Biochemist: The target is catechol 2,3-dioxygenase from Geodermatophilus: MDVAVVSVPVSDQEAAVRFWTGTAGLQVLADAEFAPGVRWVQVGVLGAATSLSLVTWFERMPPGSLQGVVFEVDDVDAAYARLSAAGLRFEGPLTTEAWGRQAVFRDPDGNGFVLSGRAPR

The starting antibody Fv, numbered sequentially along each chain, is: VH: QVQLPESGPRLVKPSETLSLTCSVSGESINIDQILWTWIRQHPGKGLEWIGNILPNGKAYYSPSLKTRLTISIDTSKNQFYLRLNSATAADTAVYYCARFQFEFDPRTFTYELSQVWGQGTTVTVSS VL: DIVMTQSPLSLPVTPGEPASISCRSSQSYLNSLGDDLLDWYLQKPGQSPQLLIYLASNRASGVPDRFSGSGSGTYFTLKISRVEAEDVGVYYCMQANSTGYTFGQGTKVEIK

Structure prediction before any mutation:
Amino acid sequence: MDVAVVSVPVSDQEAAVRFWTGTAGLQVLADAEFAPGVRWVQVGVLGAATSLSLVTWFERMPPGSLQGVVFEVDDVDAAYARLSAAGLRFEGPLTTEAWGRQAVFRDPDGNGFVLSGRAPR
Amino acid sequence: QVQLPESGPRLVKPSETLSLTCSVSGESINIDQILWTWIRQHPGKGLEWIGNILPNGKAYYSPSLKTRLTISIDTSKNQFYLRLNSATAADTAVYYCARFQFEFDPRTFTYELSQVWGQGTTVTVSS
Amino acid sequence: DIVMTQSPLSLPVTPGEPASISCRSSQSYLNSLGDDLLDWYLQKPGQSPQLLIYLASNRASGVPDRFSGSGSGTYFTLKISRVEAEDVGVYYCMQANSTGYTFGQGTKVEIK
């Protein structure tokens, strides 16, 4: 069993696509309209097991309500520098914790994400 | 089983507001990837789409009706509504509410569409 | 303005024989996956419309396999391989497009 898709609640799918592809450097995996009010939008890394869907229709998930999704990277210092240069705003510098180095960032709606690299053993 | 009875006044005077309620029974109106839909059928004529609403309250309107039209939803009452201001004789029709359900498969980028329609209610706009 | 034109508007049929209805759109409308957003509906006498086909060729759940849809772009066809008495009613095509949904004018299918 794998996690195939994580739903990210957004207010504006177009703005969210610009953030995830332009600022965060992910790829559009699907972006298709099927009816008035039905636009399926999915972003991620091509070939990765898990992707993000950018959704507007969950009543119990208001835009910005998702927190704690972790992006694990091999070189977190390089990723932090690259993403900062692309305009992604972190809620502080990389910090070192027992489990690794991390920084929090938010999408345009305030959904919270963690950029993380594992600590050396 | 899901049922979608439409209700409201069957006679509306010209210039007044046409107001209908769709009551959803057998399931919660707050279900993912469902469009709650209004469609009408004029006497002896075909079908015309009026608009859609999502459970979060975002609505999409036919361009021809948009300036007079409000569609709203109350998830606590399991109902959604149609208001059409400034009614004219051209608004005489059978009005249907419908549930358009999309079940999207994110791995294959395919979906299944299923629908449930109300029985329809006739609204006459006349002096 | 998007116009959906069905042909024929009236189709008398003999049970057991095939039937075909065409639908022409004034404008092609595909989503970014290349899907034609074209549905077919049947409204039986005294009933609400029911979905038969979506995405031009996919049968809705519970629809008999004698119904099939085909076509792309601006020209679409609904076929009934062997008409049954229960297939009478008005058939509509509908395109989901930039202005919402647009229905064709309907094709009345009735037994000769």

Structural biologist: The structures and binding changes alike are computed, not measured in the lab.

Biochemist: VH Y111, in CDR-H3, rests against target F34. Does Y111V weaken or strengthen the association?

Structural biologist: It is predicted to strengthen it, and this mutant becomes the parent sequence. Valine still meets F34, and VL L55 now does too, perhaps because the smaller side chain makes room.

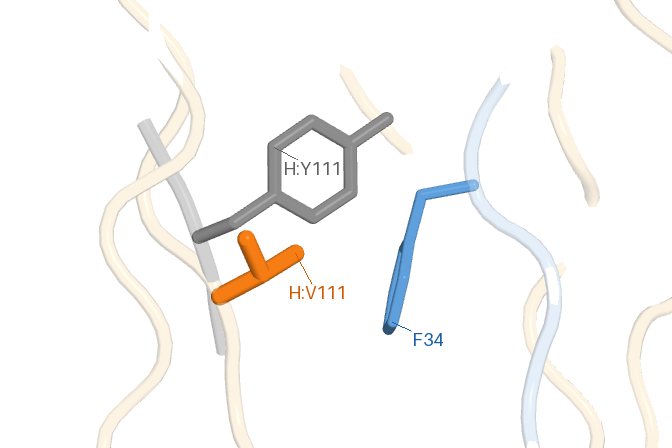
VH Y111V beside target F34, with the old side chain gray, the new one orange and the target blue. Here and below, any dashes link polar atoms that lie close in one sampled model; the text goes by what most predictions agree on, which may be fewer bonds.

Biochemist: In CDR-L1, VL N31 hydrogen-bonds to target E33's backbone, and VL D35 grazes target F34. Is N31Y+D35L better, worse or equivalent?

Structural biologist: A worse binder, as modelled. Tyrosine only brushes the target and leucine finds no lasting contact. The lost hydrogen bond may contribute.

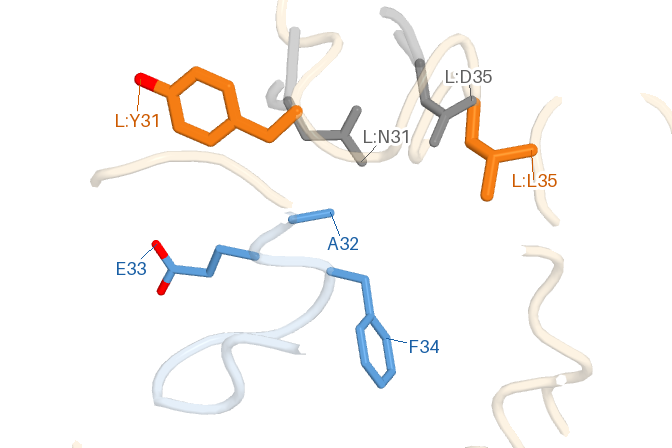
VL N31Y+D35L with target A32, E33 and F34.

Biochemist: VH F109, in CDR-H3, lies against target L29, A30 and Q42. How does F109W alter recognition?

Structural biologist: Predicted recognition worsens. Tryptophan keeps L29 and A30 but loses Q42, suggesting that the larger ring fits less well.

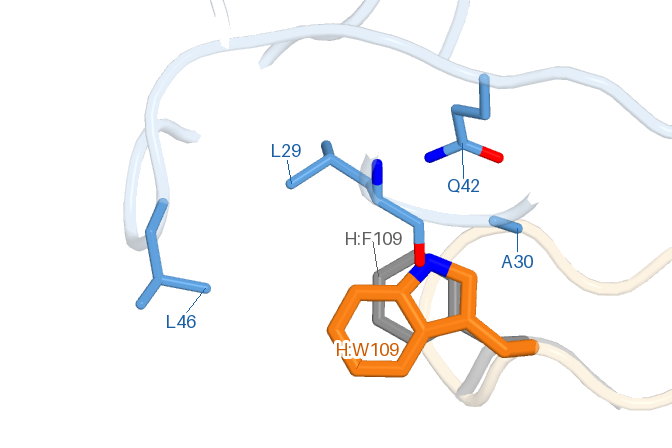
VH F109W with target L29, A30 and Q42.

Biochemist: VH L35, in CDR-H1, touches target V38, VL N31 has its backbone bond, and VL S98, in CDR-L3, has no stable contact. How does VH L35R + VL N31R+S98K rank against the parent sequence?

Structural biologist: The parent sequence is expected to bind more strongly. The new side chains reach target G37, F34 and E33 respectively, but the binder shifts, losing hydrogen bonds to target T56 and E59. These long, charged residues may fit only by displacing it.

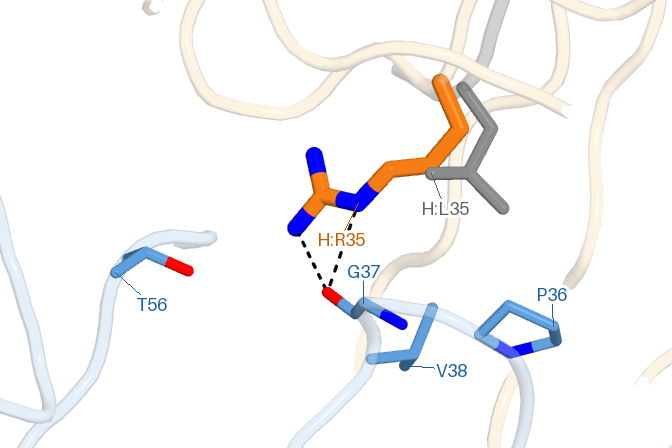
VH L35R with target P36, G37 and V38, the old binder overlaid on the new pose.

Biochemist: VH N52, in CDR-H2, hydrogen-bonds to target P36's backbone. Does VH N52G+F109P, which also removes the ring beside target L29, weaken or strengthen association?

Structural biologist: It weakens it in the prediction. Glycine loses that bond and proline only skims L29. Either loss could be responsible.

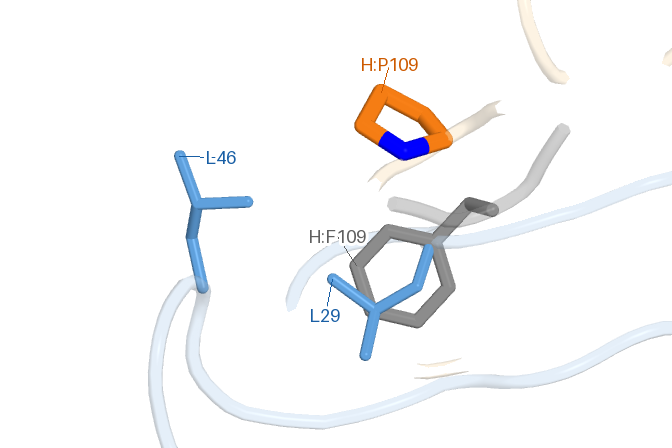
VH F109P with target L29 and L46, the old binder overlaid on the new pose.

Biochemist: VH F109L + VL S32G replaces that same ring and a CDR-L1 serine bonded to target D31's backbone. Better, worse or equivalent?

Structural biologist: Equivalent, as computed, so the parent sequence stays. Leucine moves onto target W40, while glycine gives up the hydrogen bond. The new packing may offset the losses.

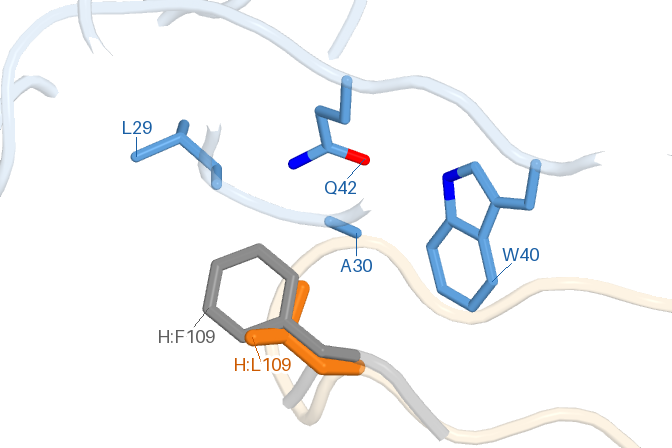
VH F109L with target L29, A30, W40 and Q42.

Biochemist: VL S98 has no consistent partner on the target. How does S98L alter recognition?

Structural biologist: Predicted recognition is essentially unchanged, probably because leucine finds no partner either. It is not kept.

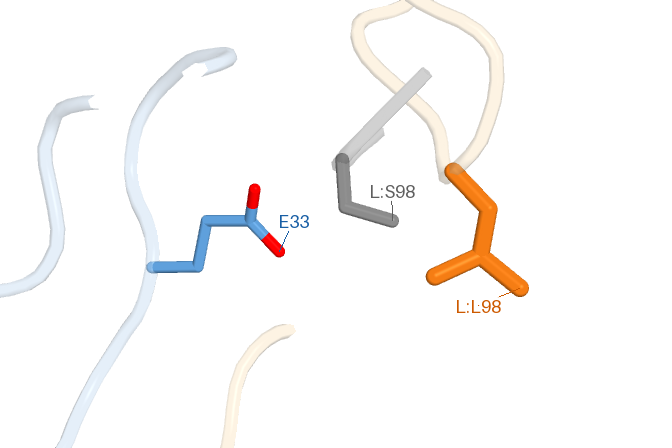
VL S98L with target E33.

Biochemist: VH N56, in CDR-H2, bonds to target T56's backbone, and VH F104, in CDR-H3, contacts target F34 and W40. Where does N56M+F104H rank?

Structural biologist: The parent sequence is predicted to bind far more strongly. Methionine loses the bond, histidine touches target W40 and W57 but leaves F34, and VH F102 loses F34 too. The polar and aromatic losses may compound.

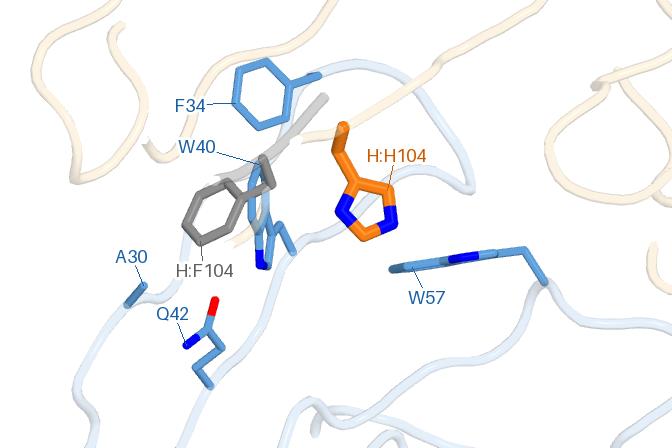
VH F104H with target F34, W40 and W57.

Biochemist: In CDR-H1, VH N30 hydrogen-bonds to target E59, and VH Q33 leans on target W57. Does N30G+Q33A weaken or strengthen association?

Structural biologist: It strengthens the modelled association, and both join the parent sequence. Glycine gives up the bond, but alanine retains W57, which VH F104 now reaches too. Trimming this loop may let the aromatic residues settle together.

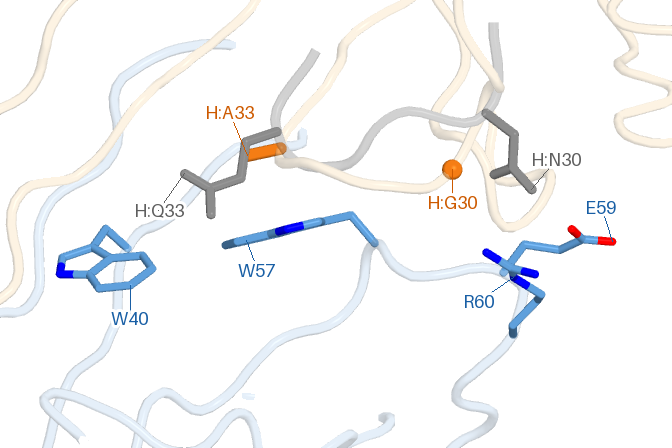
VH N30G+Q33A with target W40, W57 and E59.

Biochemist: VH F104 now touches target F34, V38, W40 and W57. Is F104S better, worse or equivalent?

Structural biologist: Worse, by prediction. Serine keeps only W40, and is presumably too small and polar to span this hydrophobic patch.

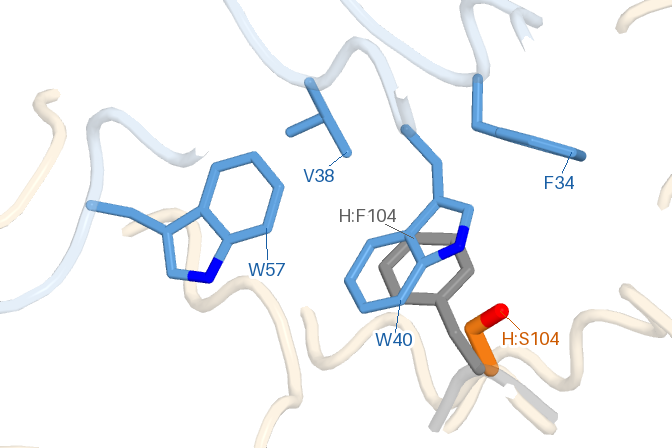
VH F104S with target F34, V38, W40 and W57.

Biochemist: VH I31 grazes target F58, VH D32 grazes target W57 and F58, and VL T99, in CDR-L3, lacks a stable contact. How does VH I31V+D32A + VL T99S alter recognition?

Structural biologist: Predicted recognition improves, and all three enter the parent sequence. The contacts hardly change and do not explain the gain.

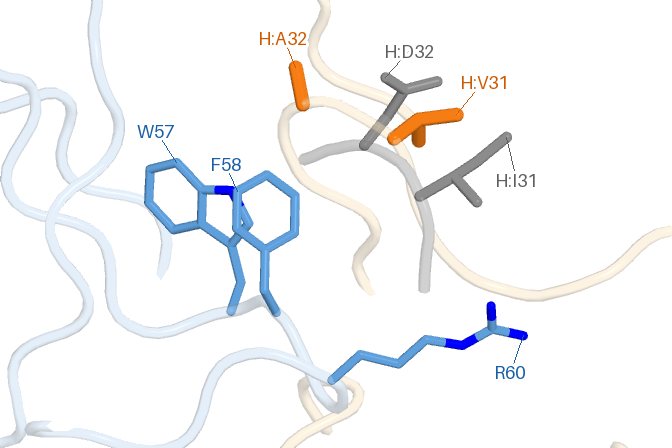
VH I31V+D32A with target W57, F58 and R60.

Biochemist: VH A32 skims target W57 and F58, VH Y60 in CDR-H2 covers target P36 and G37, and VH F104 spans the hydrophobic patch. How does A32V+Y60G+F104L rank?

Structural biologist: The parent sequence is expected to bind more strongly. Valine remains peripheral, leucine loses target F34 and V38, and glycine makes no lasting contact. VH W49 and N52 also release target P36, so both the loop and the patch probably suffer.

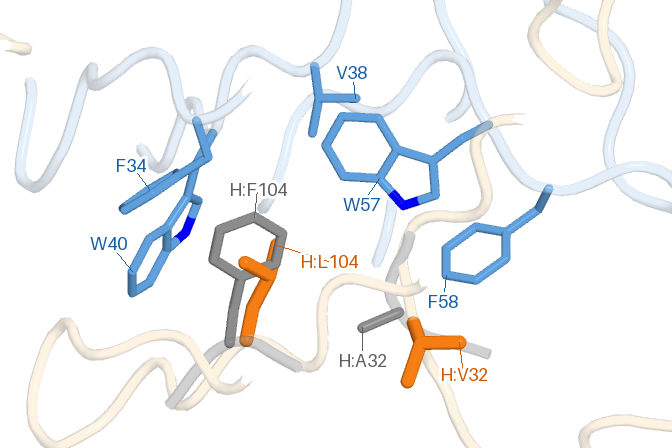
VH A32V+F104L with target F34, V38, W40, W57 and F58.

Biochemist: VH T110, in CDR-H3, has no regular target contact. Does T110D weaken or strengthen association?

Structural biologist: It is predicted to weaken it. Aspartate finds no partner either, but VH F104 loses target W57, so the charge may disturb the loop indirectly.

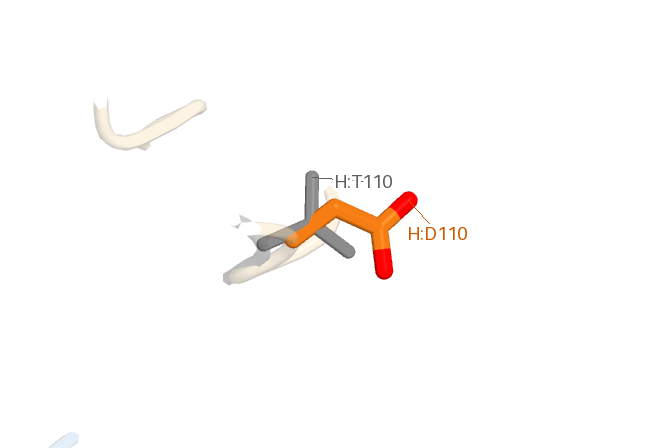
VH T110D, with no target residue near enough to draw.

Biochemist: VH V31 brushes target W57 and F58, VH P55 in CDR-H2 meets target E59, and VH S114 in CDR-H3 has no stable partner. Is V31F+P55S+S114D better, worse or equivalent?

Structural biologist: Equivalent in the prediction, so the parent sequence stands. Phenylalanine reaches target V5, W40 and S53, serine keeps E59, and aspartate remains unengaged. However, VH F104 loses target V38 and VH F109 loses target Q42, possibly cancelling the gains.

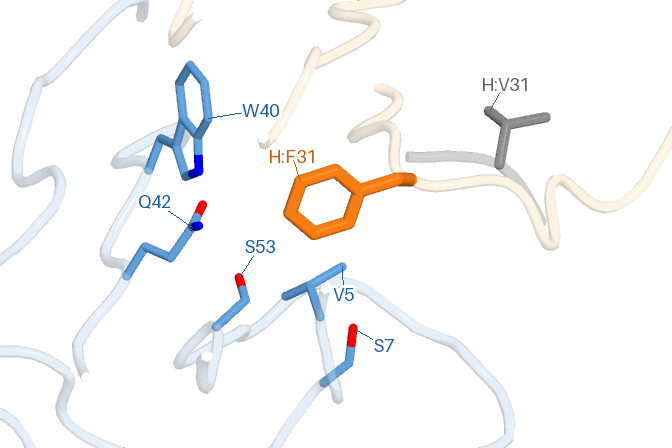
VH V31F with target V5, W40 and S53, the old binder overlaid on the new pose.

Biochemist: VH V31 and A32 lightly touch target W57 and F58, while VH A33 rests on W57. Where does V31I+A32D+A33Q, restoring the starting residues, rank?

Structural biologist: Below the parent sequence in predicted binding. Isoleucine has no stable contact and aspartate stays marginal. Glutamine contacts target W40 and W57 while VH F104 loses W57, suggesting competition for that surface.

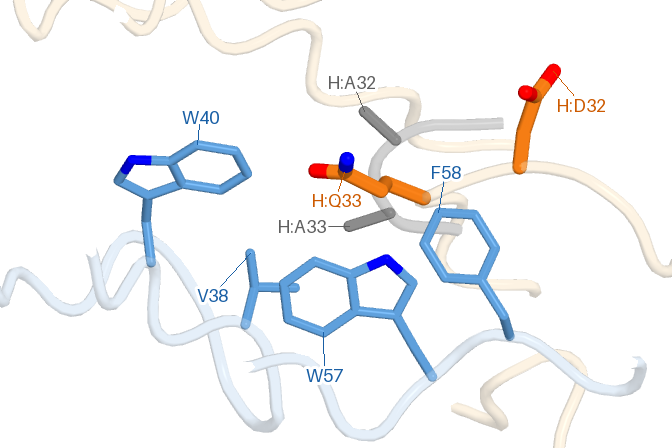
VH A32D+A33Q with target V38, W40, W57 and F58.

Biochemist: Which design is best overall?

Structural biologist: VH N30G+I31V+D32A+Q33A+Y111V + VL T99S, which has a confidently modelled interface and is predicted to bind far better than the start: VH: QVQLPESGPRLVKPSETLSLTCSVSGESIGVAAILWTWIRQHPGKGLEWIGNILPNGKAYYSPSLKTRLTISIDTSKNQFYLRLNSATAADTAVYYCARFQFEFDPRTFTVELSQVWGQGTTVTVSS VL: DIVMTQSPLSLPVTPGEPASISCRSSQSYLNSLGDDLLDWYLQKPGQSPQLLIYLASNRASGVPDRFSGSGSGTYFTLKISRVEAEDVGVYYCMQANSSGYTFGQGTKVEIK

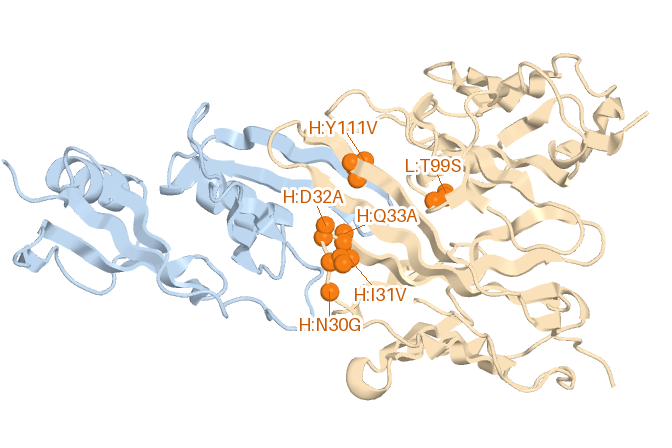
The final complex, with the target pale blue, the binder pale orange and substituted side chains as orange spheres.

Biochemist: What does this target want from a binder?

Structural biologist: The predictions favor hydrophobic cover over target F34, V38, W40 and W57, supplied by phenylalanines at VH 102 and 104, with a compact valine at VH 111. Phenylalanine also suits VH 109, beside target L29, A30 and Q42, although leucine is tolerated in one combination. Small residues at VH 30 to 33 are favored as a group.

They also favor keeping VH W49, N52 and Y60 around target P36, and the bonds from VH N56 and VL N31 to the target backbone, though that evidence comes from combined substitutions. Avoid a small polar residue at VH 104, tryptophan at VH 109, aspartate at VH 110, and crowding the interface with several long, positive side chains at once.